Q: The binder, an antibody Fv, covers a mostly helical surface and adjoining loops on an Activator of Hsp90 ATPase homologue 1/2-like C-terminal domain-containing protein from the Terrabacteria group.

The target is: MPTGLTQDAGWEIGVSRTIHRPPQAVWEFITGPEGVALWLGVEGPLPTEKGAPYRTAAGTGGEIRSFRPGDRVRLTHGTSTVQVTVTPGSSEDRAVLRFHQERLASAEEREERRTHWKGVLDRVVAELA

The starting binder is: VH: QVQLQESGPGLVKPSETLSLTCTVSGFSINVFTMHWVRQAPGKGLEWLGVIYTPENIFYNTPFTSRLTISVDTSKNQFSLKLSSVTAADTAVYYCARIASAAFDHWGQGTLVTVSS VL: EIVLTQSPDFQSVTPKEKVTITCRASQSVYNLLHWYQQKPDQSPKLLIKHISTLVSGIPSRFSGSGSGTDFTLTINSLEAEDAATYYCQQSYIGKMTFGQGTKLEIK

How should I read the designs?

A: None of these binders has been made or tested, so structures and binding effects alike are predictions. HC and LC mark the binder's heavy and light chains, each numbered sequentially; residues without a chain label belong to the target.

Q: Does HC I29→E make this binder stickier to the target?

A: No, it is predicted to be less sticky. HC I29, in CDR-H1, hydrogen-bonds to R123 through its backbone. The variant cannot be placed reliably, but glutamate may unsettle the loop presenting that backbone.

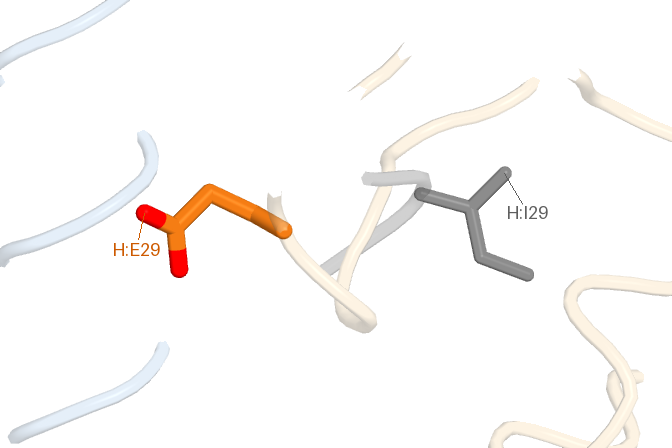
HC I29→E is overlaid on the earlier pose, old side chain gray and new orange, with no target residue (blue in other close-ups) near enough to draw. Dashes in these pictures mark polar contacts in a single prediction; the discussion ignores those that don't recur across predictions.

Q: Tell me plainly whether HC F58→L helps or harms binding.

A: It harms predicted binding. The HC F58 ring, in CDR-H2, lies against A37, G41, V42, E43 and A57. No dependable pose emerges with leucine, which may be too small to cover that patch.

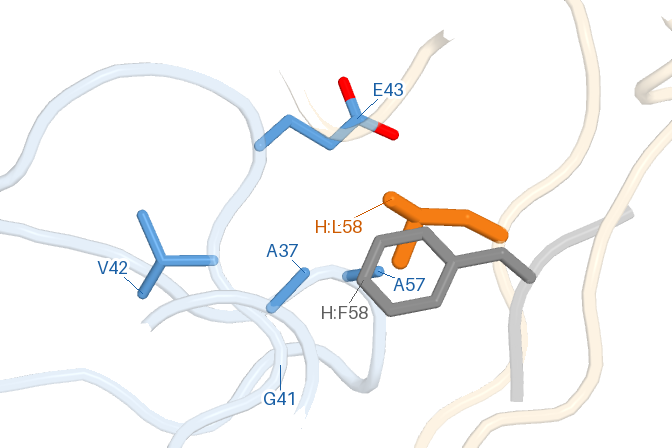
HC F58→L is shown with target A37, G41, V42, E43 and A57.

Q: Does HC A101→H strengthen or weaken the complex?

A: It weakens the modelled complex. The backbone of HC A101, in CDR-H3, hydrogen-bonds to E127. Histidine may crowd this close approach, though its contacts are uncertain.

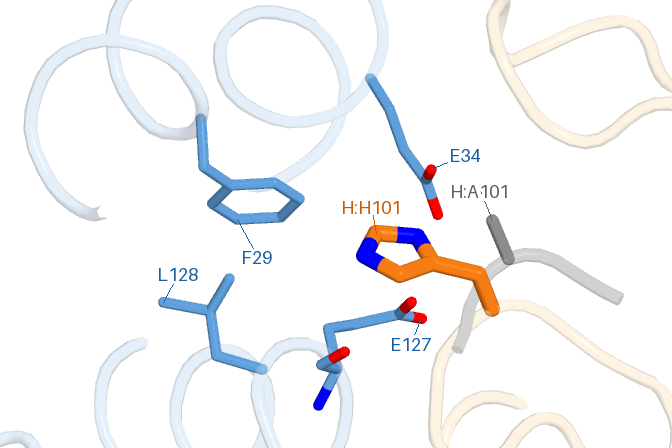
HC A101→H is shown with target F29, E34, E127 and L128.

Q: How would binding shift with HC A101→L?

A: It is expected to weaken. The pose is again uncertain, so the E127 bond may not survive. Leucine is nonpolar, which suggests a problem of size more than polarity.

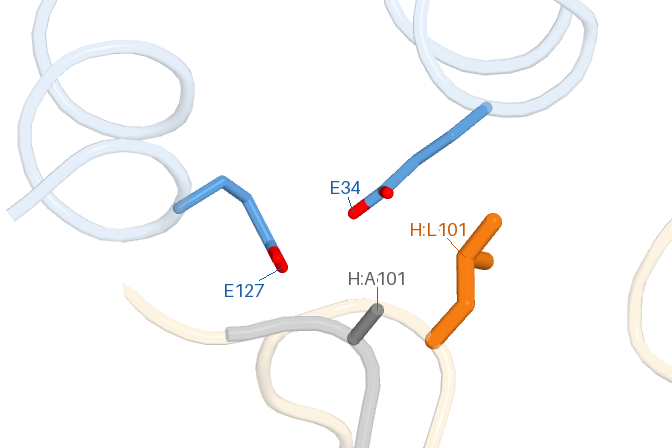
HC A101→L is shown with target E34 and E127.

Q: Does HC A101→Y make the binder stickier?

A: No, less sticky in the prediction, with no trustworthy pose. Three larger side chains all lose to alanine, so room near E127 seems limited.

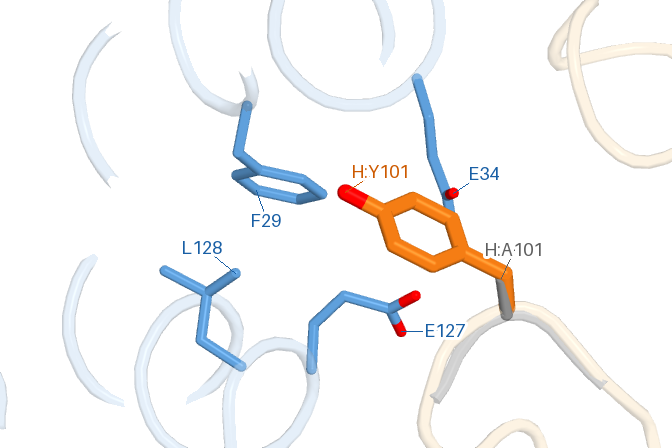
HC A101→Y is overlaid on the earlier pose with target F29, E34, E127 and L128.

Q: Does LC S91→Y help or harm?

A: Neither, really, as computed. In CDR-L3, serine only grazes E34, whereas tyrosine rests against it. Meanwhile HC E55 loses its packing against H116, so the changes may cancel. Serine stays.

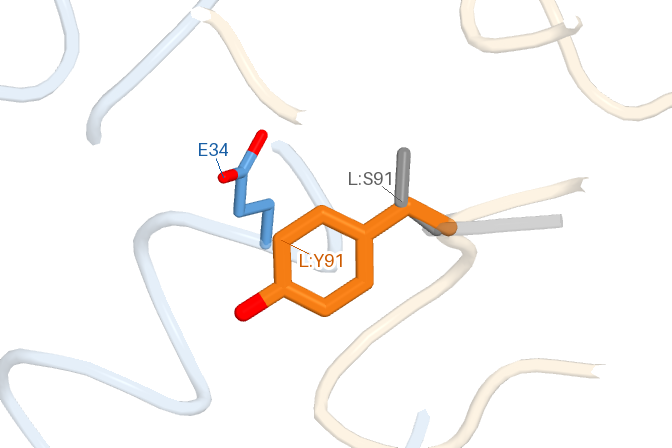
LC S91→Y is shown with target E34.

Q: Does HC N30→D strengthen or weaken the complex?

A: It weakens the predicted complex. HC N30, in CDR-H1, lightly brushes D122 and R123. Aspartate might be repelled by D122, but without a reliable pose that is conjecture.

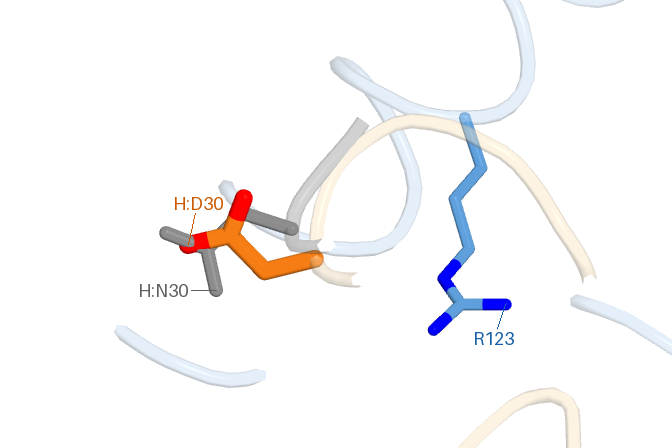
HC N30→D is shown with target R123.

Q: How would binding shift with HC Y52→T?

A: It would likely weaken, by the prediction. HC Y52, in CDR-H2, sits against A37 and L38 while its backbone bonds to R123. Threonine probably cannot fill the ring's space, though its placement is unclear. The starting binder remains the best design so far.

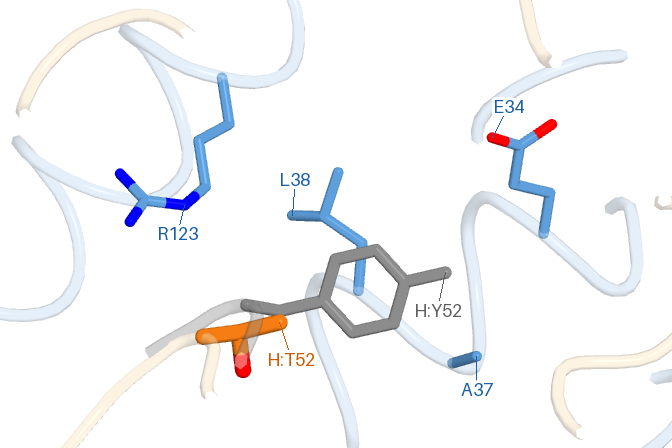
HC Y52→T is overlaid on the earlier pose with target E34, A37, L38 and R123.

Q: Does LC M96→K make the binder stickier?

A: Yes, it is predicted to be far stickier. Methionine at this CDR-L3 position makes no lasting target contact, whereas lysine forms a salt bridge with E34. HC Y52 also gains a hydrogen bond and packing with E34.

Engaging that acidic side chain apparently outweighs two losses: HC E55's packing against H116 and HC A101's backbone bond to E127. This becomes the best design so far, and the mutation carries forward.

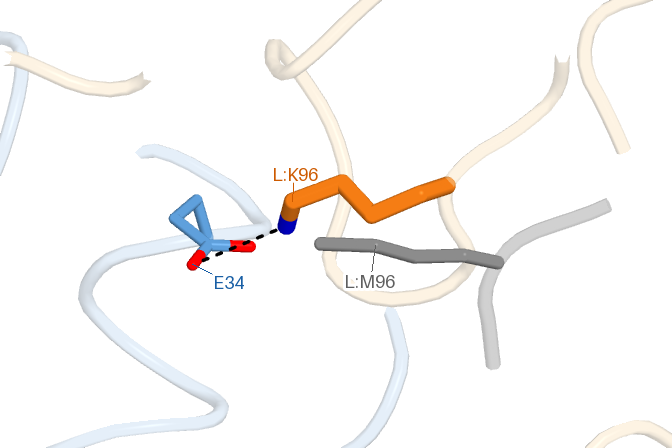
LC M96→K is shown with target E34.

Q: Tell me plainly whether adding HC N30→P helps or harms.

A: It harms computed binding. In the best design so far, the HC N30 backbone bonds to R123; proline merely skims A126, and the binder shifts.

HC I29 gains packing with A126, HC F32 with R123, and HC N56 bonds to the A37 backbone. However, HC I29 loses its R123 bond and LC Y92 leaves P33. Proline's ring may constrain the loop unfavorably.

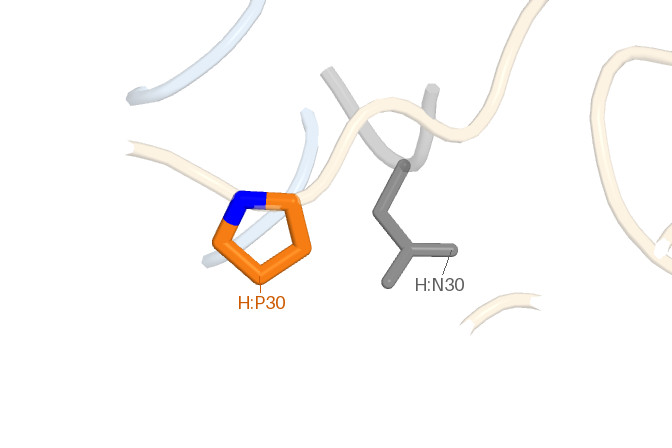
HC N30→P is shown with the old binder overlaid on the new pose and no target residue near enough to draw.

Q: Does HC T33→L strengthen or weaken the complex?

A: It weakens it in the model. This CDR-H1 threonine lightly touches R123 and E127. Leucine presses against R123, LC G94 gains a backbone bond with E43, and HC E55 is no longer close to the like-charged E112. These apparent gains do not explain the result.

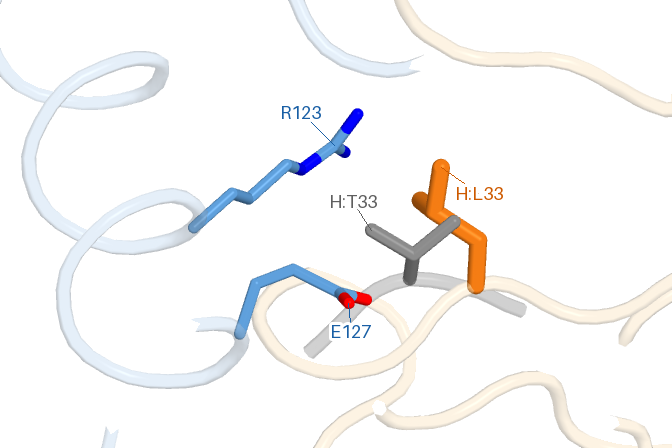
HC T33→L is shown with target R123 and E127.

Q: How would binding shift with HC A99→G?

A: Predicted binding would probably not shift. This CDR-H3 alanine hardly reaches A126, and glycine makes no consistent contact, so little seems at stake. Alanine stays.

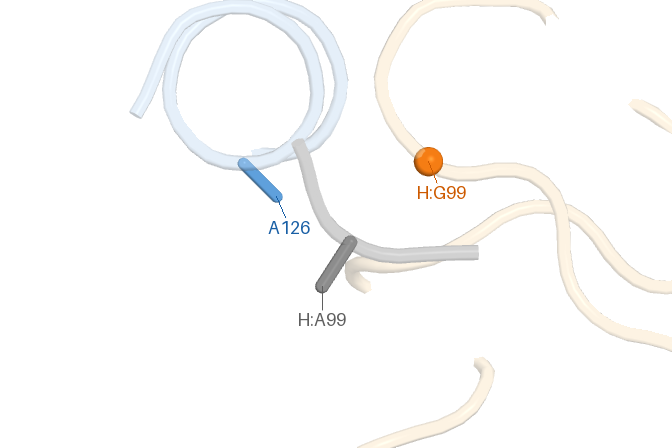
HC A99→G is shown with target A126.

Q: Does HC S100→Y make the binder stickier?

A: No, it is modelled as less sticky. This CDR-H3 serine makes a backbone-to-backbone hydrogen bond with A126 and also bonds to the A129 backbone. Tyrosine trades these for a backbone bond to E127 and packing against E127 and L128. The added bulk seems a poor substitute for serine's bonds.

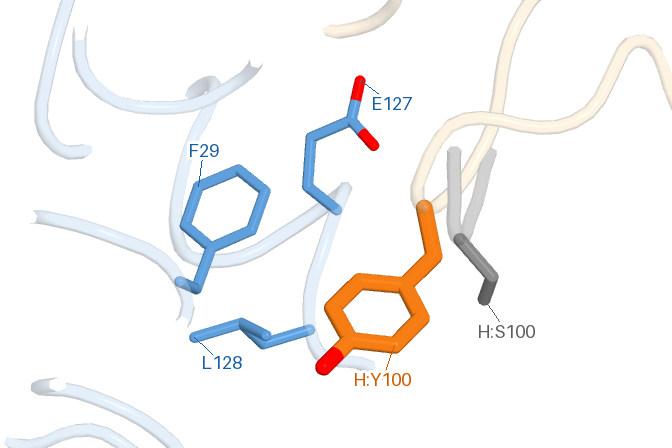
HC S100→Y is shown with target F29, E127 and L128, the old binder overlaid on the new pose.

Q: Does HC V31→S help or harm?

A: It helps predicted binding greatly. Both side chains at this CDR-H1 position only brush D122, R123 and A126, but HC T33 and HC T53 now pack against R123. The benefit may be indirect, with a smaller, polar residue letting its neighbors settle around the arginine. The mutation joins LC M96→K in the best design so far.

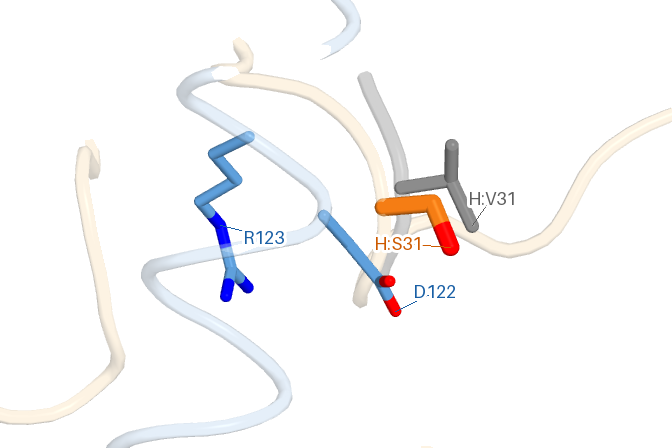
HC V31→S is shown with target D122 and R123.

Q: Does LC G94→P strengthen or weaken the complex?

A: It strengthens the computed complex. Glycine scarcely meets E34, while proline nestles against P33 and A37. Its nonpolar ring suits those residues and may also steady CDR-L3. The mutation is kept.

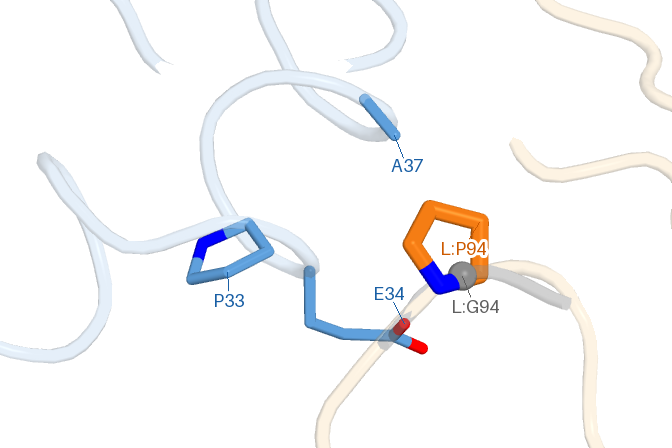
LC G94→P is shown with target P33, E34 and A37.

Q: How would binding shift with HC F58→K?

A: It is expected to weaken sharply. Lysine forms a salt bridge with E43 but gives up the ring's packing across A37, G41, V42, E43 and A57. HC N56 also trades its G41 packing for a bond to the A37 backbone. A charge pair apparently cannot replace that broad cover, so phenylalanine stays.

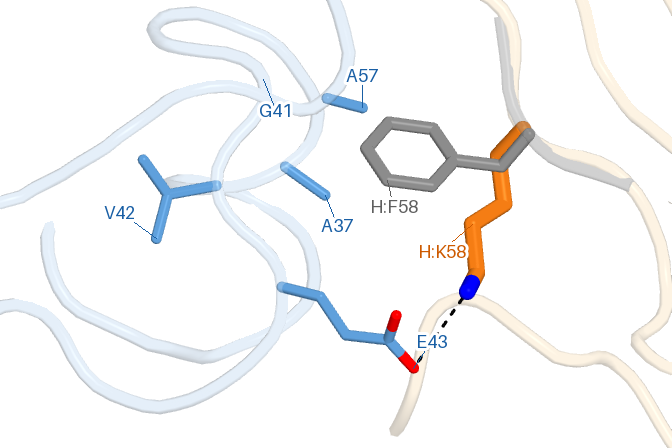
HC F58→K is shown with target A37, G41, V42, E43 and A57.

Q: Which design is best overall?

A: The one combining LC M96→K, HC V31→S and LC G94→P, predicted to bind far better than the start, with a confidently modelled interface.

Its sequence is: VH: QVQLQESGPGLVKPSETLSLTCTVSGFSINSFTMHWVRQAPGKGLEWLGVIYTPENIFYNTPFTSRLTISVDTSKNQFSLKLSSVTAADTAVYYCARIASAAFDHWGQGTLVTVSS VL: EIVLTQSPDFQSVTPKEKVTITCRASQSVYNLLHWYQQKPDQSPKLLIKHISTLVSGIPSRFSGSGSGTDFTLTINSLEAEDAATYYCQQSYIPKKTFGQGTKLEIK

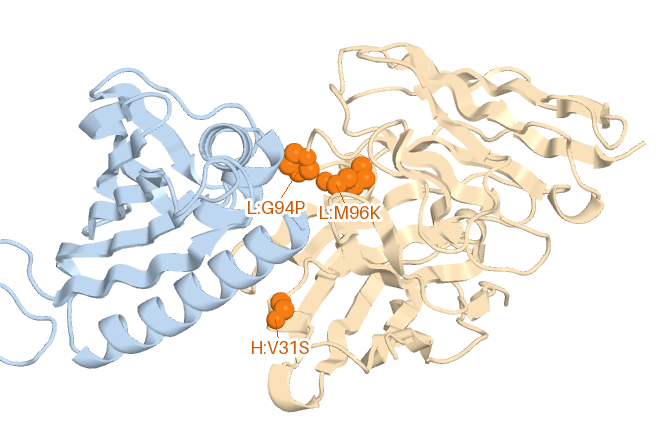
The whole complex shows the target pale blue and the binder pale orange, with LC M96→K, HC V31→S and LC G94→P as orange spheres.

Q: What does this target want from a binder?

A: The predictions favor a positive charge at LC 96 facing E34, and proline at LC 94 against P33 and A37. They favor aromatic rings at HC 52, beside E34, A37 and L38, and at HC 58, over the G41 to E43 loop.

Along the helix bearing R123 and E127, they prefer compact residues: asparagine at HC 30, serine at HC 31 and HC 100, threonine at HC 33 and alanine at HC 101. Several of these hold the target through backbone hydrogen bonds.

They argue against acidic residues at HC 29 or HC 30, proline at HC 30, extra bulk at HC 33, HC 100 or HC 101, and giving up either aromatic ring.